Tuning a nanobody against a Pseudomonas bacterial Ig domain

The target was a bacterial Ig domain-containing protein from Pseudomonas, possibly a single domain of it. The site combined strand and loop residues, including an extended stretch near the N-terminus. All structures and binding effects described here were computed, and none was measured.

Target sequence: MTKENEPTQALPPQIQAPAANTTVPSPVTISGLVPLEGATVTVEDSTGKLGVAVAIGHNWSLTVVMTPGAHHISAYVSFPVVSGSTERKFVVK

Starting nanobody: QVQLVESGGGLVQAGGSLRLSCAASGFTDSDYWMYWYRQAPGKEREWVAAIYLSNGKAEYADSVKGRFTISRDNAKNTVYLQMNSLKPEDTAVYYCYVILDRQYWGQGTQVTVSA

Here is the predicted structure of the unmutated complex.
């Protein structure tokens, strides 16, 4: 039996910045796009939540002060429905 | 400019299989998700599957889990949707989609599953 209760269209967010494996200054702008207009994107790393951005249209952006070194973040839609995550690695100088 | 061209749709009997292709051009980075959506007559467009191009991580709508498989060939800039155990409920126009600087949709390919 095919499930009749389909989930909402909360797809994983795209991360546009920082570009993968690049070096960027702090404060870091972490930004991208979401298929679902107005979705809330949560960004985390190993230390916990770095911030939350509510998309304006499809665009989301958040600026975070980060220490120099290698960073590995995850972004996901957290509202209205939780999505899978998108990973990004970059270096902060 | 970004372009998405779907192919592989057709008429198939219930229980059959089809493989859809989405040929992409106008971008070369693989650190993005690409998506399949579908729209049945009289219904809203709905998400089917997604793939992250660089590592092949896949996500599926509950209605297609276990029956559909999304994959990619980055050398050909092509994403595939293997559809097995097809049901009449899978009848729809299937669209390839990506969102980069804006939304990009393919033209769609019709899949019709007869009883």
């Amino acid at each position: 039996m095919t499930k009749e209760n389909e989930p909402t269209q909360a797809l994983p967010p795209q991360i546009q910045a920082p570009a993968a494996n690049t070096t960027v200054p702090s404060p870091v702008t972490i930004s991208g796009l979401v298929p679902l207009e107005g979705a809330t994107v949560t960004v985390e790393d190993s230390t916990g939540k770095l911030g939350v951005a509510v998309a304006i249209g499809h665009n989301w952006s958040l600026t975070v002060v980060m220490t120099p070194g290698a960073h590995h973040i995850s972004a996901y839609v957290s509202f209205p429905v939780v999505s899978g995550s998108t990973e990004r690695k970059f270096v902060v100088k | 400019q970004v372009q998405l061209v779907e192919s592989g749709g057709g008429l198939v009997q219930a229980g059959g299989s089809l493989r859809l292709s989405c040929a992409a051009s106008g971008f070369t980075d693989s650190d993005y998700w690409m998506y399949w959506y579908r729209q049945a007559p009289g219904k809203e467009r709905e998400w089917v599957a997604a793939i992250y191009l660089s590592n092949g991580k896949a996500e599926y709508a509950d209605s297609v889990k276990g029956r559909f498989t999304i994959s990619r060939d980055n050398a050909k800039n092509t994403v595939y949707l293997q559809m097995n155990s097809l049901k009449p409920e899978d009848t729809a126009v299937y669209y390839c989609y990506v969102i980069l600087d804006r939304q990009y949709w393919g033209q769609g390919t019709q899949v019709t599953v007869s009883a």

Residues are numbered sequentially along each chain, without an antibody scheme. In the starting model, the nanobody lay along target Gln9 to Gln16, with further contacts around Leu33, His58 and Thr86. Each mutant was built from, and compared with, the incumbent, meaning the best design so far.

The first mutant had isoleucine in place of Tyr52, leucine in place of Ile99 and valine in place of Leu100. Tyr52 in CDR2 had contacted target Thr86 and Arg88. In CDR3, Ile99 had rested on target Leu33, Pro35 and His58, while its backbone and that of Leu100 hydrogen-bonded to target Gln14 and Gln16. After these changes, predicted affinity was lower. No reliable pose emerged, leaving the cause open.

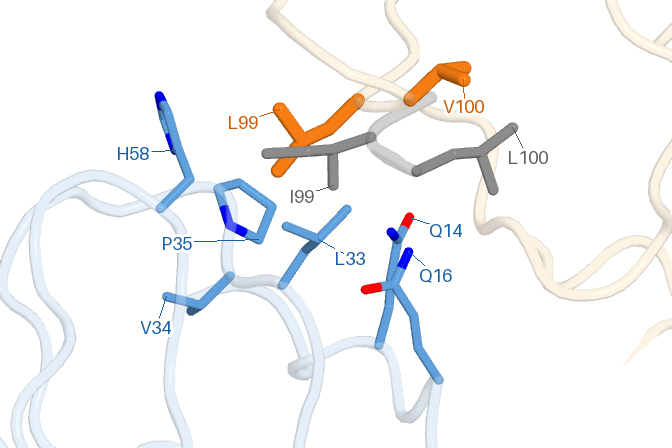
Leucine at 99 and valine at 100 near target Gln14, Gln16 and Leu33, with old side chains gray, new ones orange and target residues blue. These views use one predicted model apiece and draw its polar contacts as dashes; the text counts only contacts that most of the models share.

The next had glutamine in place of Asp31, proline in place of Tyr32 and lysine in place of Tyr97. In CDR1, the Asp31 backbone had bonded to target Arg88 and Tyr32 had grazed target Gln14; Tyr97 in CDR3 had leaned on target Pro35. With these changes, the binder likely ranked far below the incumbent. Its placement was uncertain. Proline may have distorted CDR1, or lysine suited a nonpolar spot poorly.

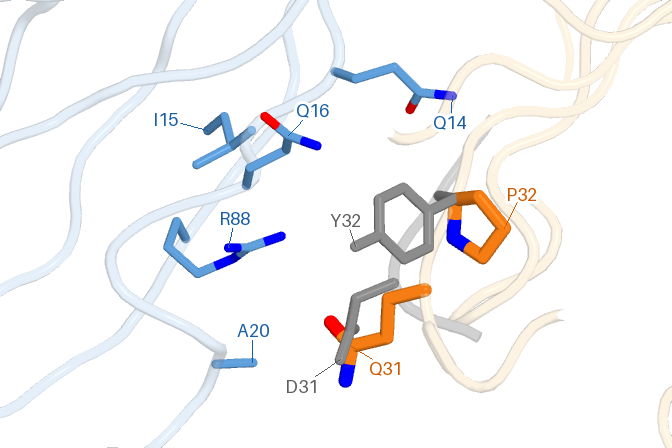
Glutamine at 31 and proline at 32, overlaid on the earlier pose near target Gln14 and Arg88.

Histidine in place of Trp33 came with valine in place of Tyr97, the neighbor of target Pro35. Trp33 had covered target Pro12 and Gln14, hydrogen-bonding to Gln14 through its backbone and also to Thr86. Following these changes, predicted binding was greatly reduced. The complex could not be modelled with confidence; histidine may be too small to do the indole's work.

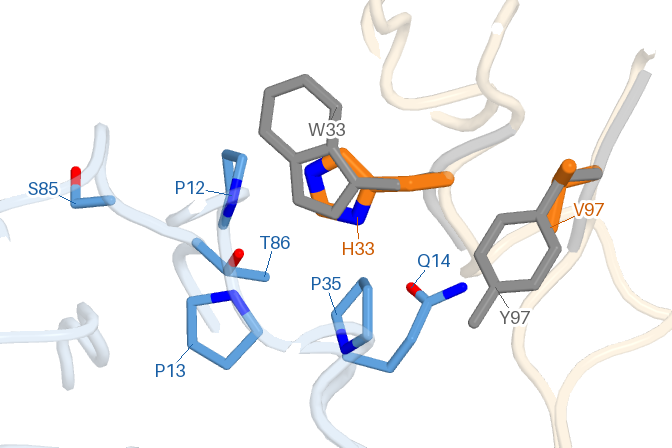
Histidine at 33 and valine at 97, overlaid on the earlier pose near target Pro12, Pro35 and Thr86.

Tyrosine in place of Gln103 altered a CDR3 residue that had touched and hydrogen-bonded to target His58. This complex was predicted to bind far less tightly than the incumbent's. There was no dependable pose, but the lone change suggested that a bulky ring fitted badly here.

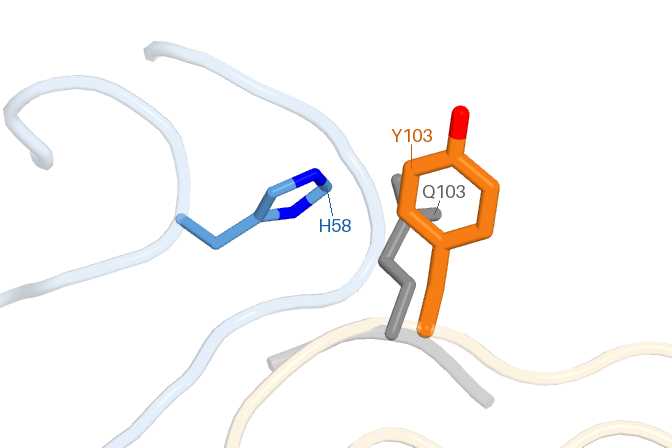
Tyrosine at 103 beside target His58.

Another mutant combined valine in place of Tyr35, glutamine in place of Asp101 and glutamate in place of Gln103. Tyr35 had lain against target Leu11 and Pro35 and bonded to the Pro12 backbone. Asp101 had brushed target Gln16 and Leu33, and Gln103 had engaged target His58. After these changes, predicted affinity was higher, and this became the incumbent. Val35 kept only target Leu11, Gln101 made no lasting contact, and Glu103 touched target His58 without the hydrogen bond. Asp31 gained a salt bridge to target Arg88, while Trp33 and Trp47 bonded to the target backbone at Pro13 and Gln9, respectively. The smaller valine may have let this stretch settle closer, though credit could not be assigned.

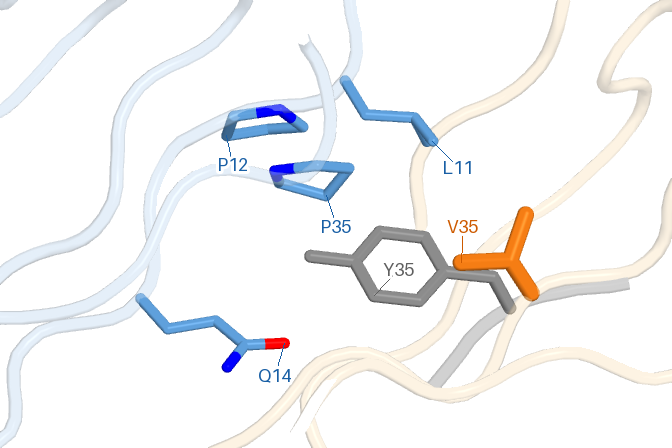
Valine at 35 near target Leu11, Pro12 and Pro35.

Then came histidine in place of Tyr52, phenylalanine in place of Ile99 and isoleucine in place of Leu100. Tyr52 had rested on target Gln14 and Thr86, Ile99 had contacted target Gln14 and His58, and Leu100 had skimmed target Leu33. With these changes, the binder likely ranked well below the incumbent. Phe99 added target Leu33 and Pro35, but His52 scarcely reached target Thr86 and Ile100 had no stable contact. Trp33 lost its Pro13 bond and Gln14 packing on the target, and Glu59 left target Pro12. Extra CDR3 packing apparently could not offset these losses.

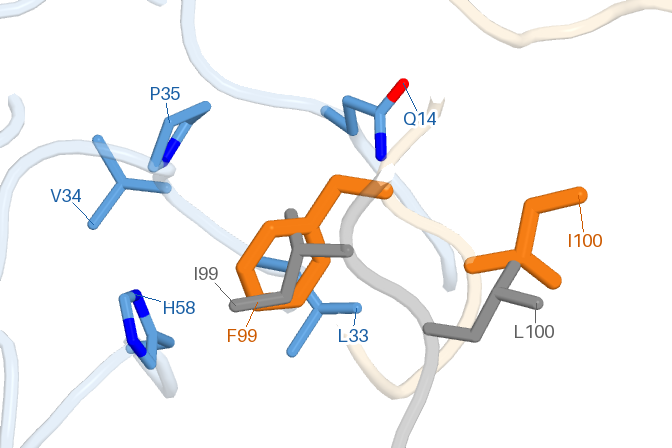
Phenylalanine at 99 and isoleucine at 100 near target Leu33, Pro35 and His58.

Glutamate in place of Asp31 was paired with arginine in place of Tyr32. The old residues had formed the salt bridge to target Arg88 and leaned on target Gln14, respectively. Following these changes, predicted binding was enhanced, and both were kept. Glu31 lay against target Ala20 and Arg32 hydrogen-bonded to target Gln16, although the salt bridge and Trp33's bond to target Pro13 disappeared. Long, flexible side chains may have reached this edge of the site better.

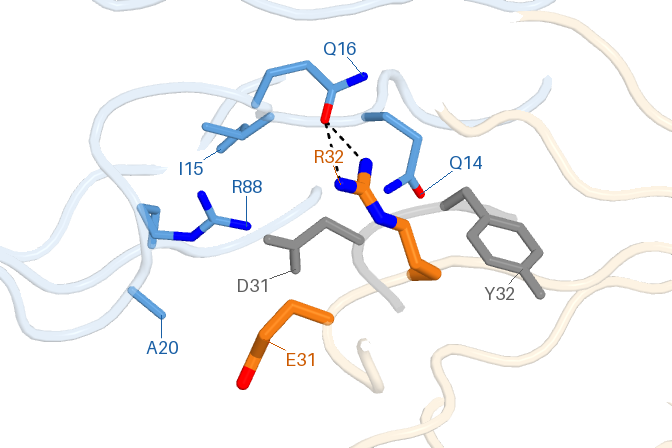
Glutamate at 31 and arginine at 32 near target Gln16, Ala20 and Arg88.

Threonine in place of Tyr52 removed the ring resting on target Thr86. The resulting complex was predicted to bind much less tightly than the incumbent's. No pose was trustworthy, but the single change implied that threonine could not supply the tyrosine's reach or surface.

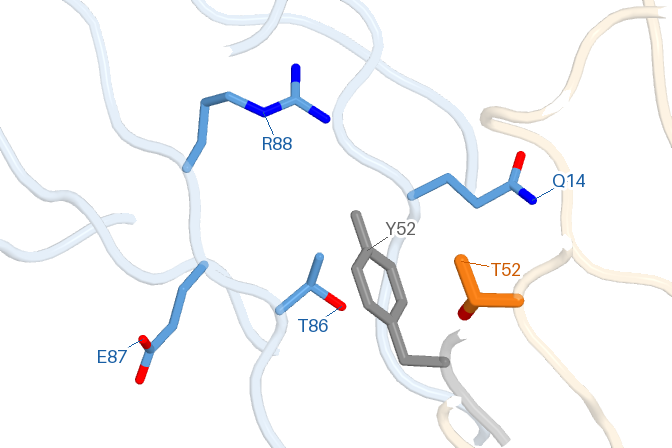
Threonine at 52 near target Thr86 and Arg88.

Tyrosine in place of Val35 restored the original residue where valine had touched target Leu11. After this reversal, predicted affinity was much lower. Tyr35 contacted target Leu11 and Pro35, and the Asp62 backbone gained a bond to target Gln9. These added contacts did not explain the loss, but the comparison showed a predicted preference for valine in this background.

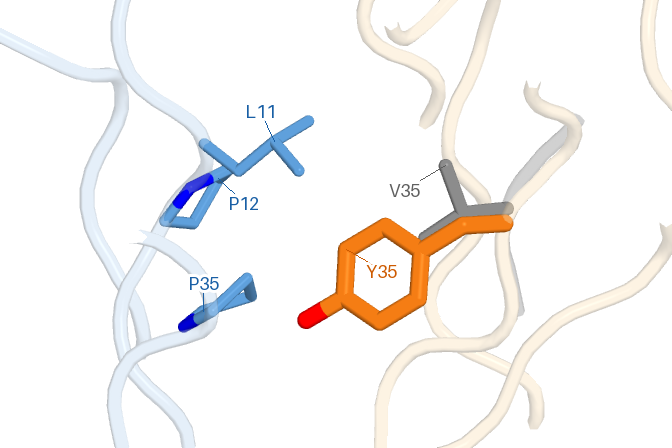
Tyrosine at 35 near target Leu11 and Pro35.

Threonine in place of Arg32 and phenylalanine in place of Tyr97 changed the partners of target Gln16 and Pro35. With this pair, the binder likely ranked far below the incumbent. The model gave no clear placement; threonine may have been too short to reach target Gln16.

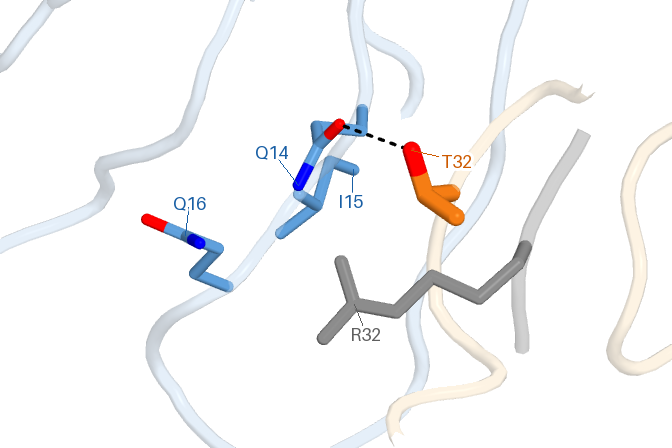
Threonine at 32 near target Gln14 and Gln16.

Phenylalanine in place of Tyr97, beside target Pro35, was also tried with arginine in place of Glu31, which had touched target Ala20. Following these changes, predicted binding was sharply reduced. The pose was unresolved. Arginine might have been repelled by target Arg88, though phenylalanine could also have been responsible.

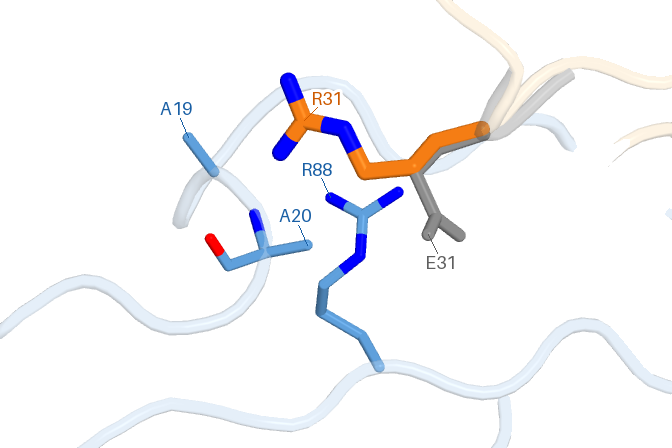
Arginine at 31, overlaid on the earlier pose near target Ala20 and Arg88.

Isoleucine in place of Tyr97 changed only the residue against target Pro35. This complex was predicted to bind more tightly, and the mutant became the incumbent. Ile97 had no persistent target contact, Ile99 left target Pro35 and His58, and Trp47 lost its bond to target Gln9. However, framework Asp62 now packed against that glutamine and hydrogen-bonded to it. The benefit seemed indirect, perhaps because removing the ring let the nanobody reseat.

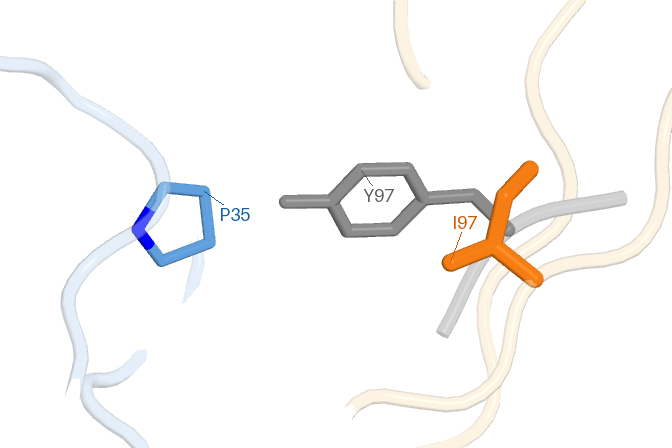
Isoleucine at 97 near target Pro35.

Isoleucine in place of Val35 accompanied alanine in place of Glu59, at the positions touching target Leu11 and Pro12. After these changes, predicted affinity was far lower. No convincing pose was found. Added bulk at 35 or lost packing at 59 could each have mattered.

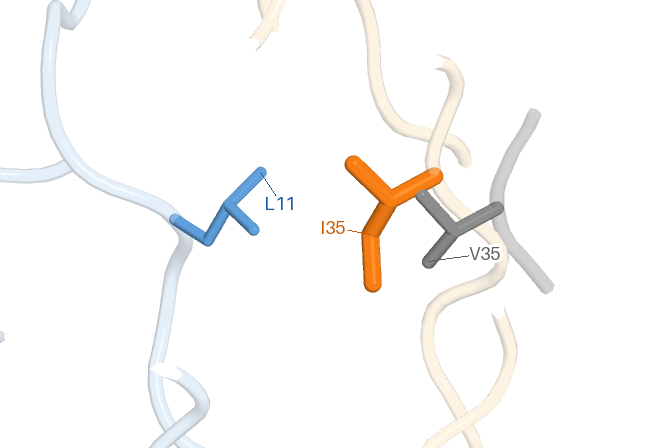
Isoleucine at 35 beside target Leu11.

A further mutant had arginine in place of Glu31, tyrosine in place of Leu100 and tryptophan in place of Glu103. Glu31 had touched target Ala20 and bonded through its backbone to target Gln14. The Leu100 backbone had bonded to target Gln16, and Glu103 had grazed target Pro35. With these changes, the binder likely ranked far below the incumbent. Its position was uncertain, with charge reversal and CDR3 crowding both plausible causes.

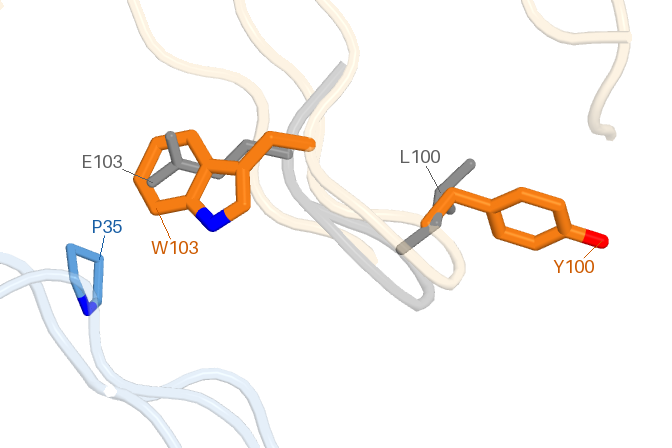
Tryptophan at 103 and tyrosine at 100, overlaid on the earlier pose near target Pro35.

Next were aspartate in place of Glu31, tyrosine in place of Lys57 and phenylalanine in place of Leu100. Glu31 had contacted target Gln14 and Ala20, Lys57 in CDR2 had hydrogen-bonded to target Ser85 and its backbone, and Leu100 had bonded to target Gln16. Following these changes, predicted binding was greatly reduced. Without a reliable pose, loss of the lysine's flexible donor was only one possible explanation.

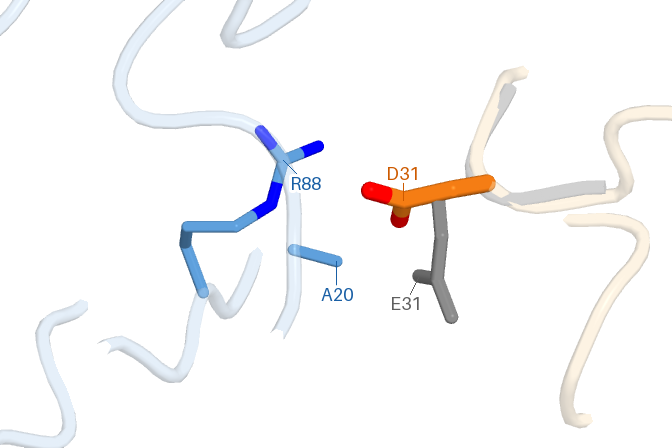
Aspartate at 31, overlaid on the earlier pose near target Ala20 and Arg88.

Asparagine in place of Tyr52, with tyrosine in place of Lys57, changed the CDR2 residues holding target Ser85, Thr86 and Arg88. This complex was predicted to bind far less tightly than the incumbent's. It could not be placed confidently, perhaps because both grips on that segment were disturbed.

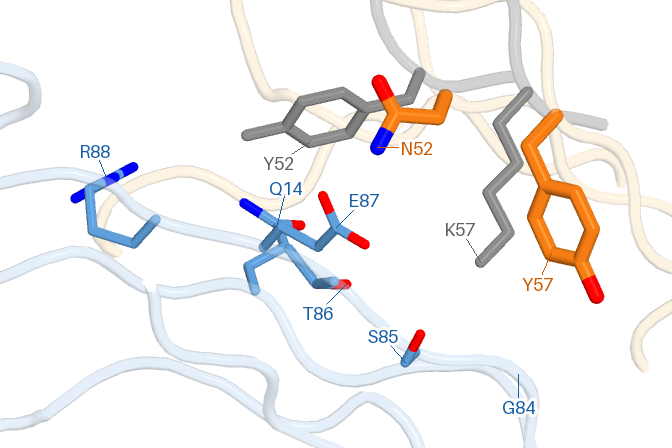
Tyrosine at 57 and asparagine at 52 near target Ser85, Thr86 and Arg88.

Aspartate in place of Glu31 was tried alone, shortening the residue that contacted target Gln14 and Ala20. After this change, predicted affinity was much lower. The pose shifted: Asp31 formed a salt bridge with target Arg88 and a backbone bond to target Gln16. Arg32, Trp33 and Ala50 found new contacts, but Arg32 lost target Gln16, Trp33 lost its bond to target Thr86, and Tyr37 left target Leu11. The salt bridge apparently came at the expense of the wider fit.

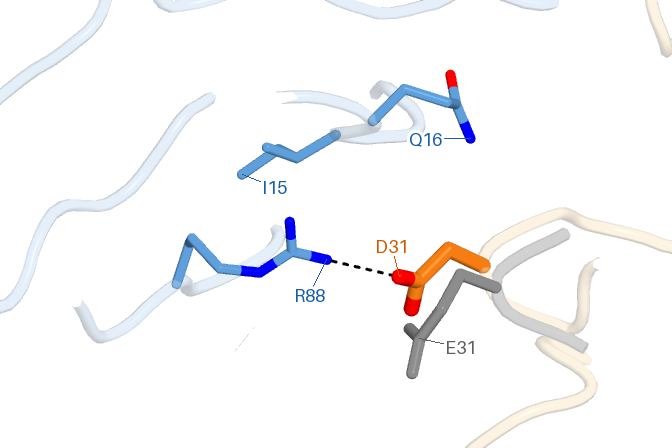
Aspartate at 31 near target Gln16 and Arg88, with the old binder overlaid on the new pose.

Arginine in place of Glu31 was combined with lysine in place of Ala50 and isoleucine in place of Glu59. The old residues had contacted target Gln14 and Ala20, brushed target Leu11, and rested on target Pro12, respectively. With these changes, the binder likely ranked far below the incumbent. No pose was dependable; a long, charged lysine beside target Leu11 was one plausible burden.

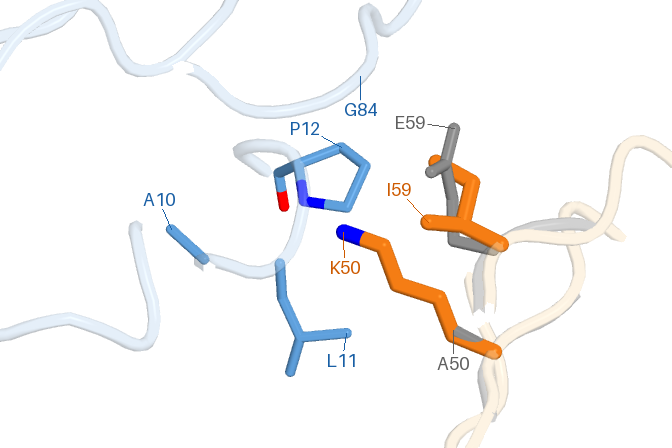
Lysine at 50 and isoleucine at 59, overlaid on the earlier pose near target Leu11 and Pro12.

The best design carried Glu31, Arg32, Val35, Ile97, Gln101 and Glu103. It was predicted to bind far better than the start, with a confidently modelled interface.

Final nanobody: QVQLVESGGGLVQAGGSLRLSCAASGFTDSERWMVWYRQAPGKEREWVAAIYLSNGKAEYADSVKGRFTISRDNAKNTVYLQMNSLKPEDTAVYYCIVILQREYWGQGTQVTVSA

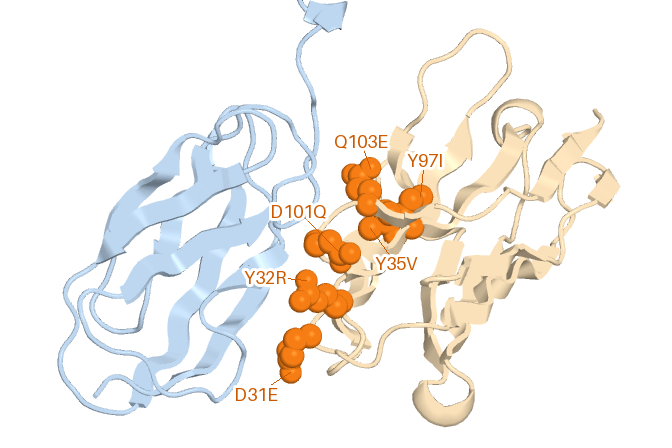
The final complex, with the target pale blue, the binder pale orange and the changed side chains as orange spheres.

The predictions favored a binder that followed the target from Gln9 to Gln16. Target Leu11 sat against compact Val35 and aromatic Tyr37 and Trp47, while Tyr60 and Asp62 hydrogen-bonded to target Gln9. Trp33's broad ring spanned target Pro12 and Thr86, with Glu59 also against that proline. Long, polar Glu31 and Arg32 met target Ala20 and Gln16, and aliphatic Ile99 covered target Gln14 and Leu33. Backbone bonds from positions 31, 33 and 100 held target Gln14 and Gln16. Across target Ser85 to Arg88, the favored partners were a flexible donor, Lys57, and a ring with a hydroxyl, Tyr52.

Single changes argued against tyrosine at 35, 97 or 103, threonine at 52 and aspartate at 31. Arginine at 31, tyrosine at 57 and aromatics at 100 appeared only in combinations that fared poorly, so they remained suspects. Additional contacts, even a salt bridge to target Arg88, did not by themselves improve predicted binding.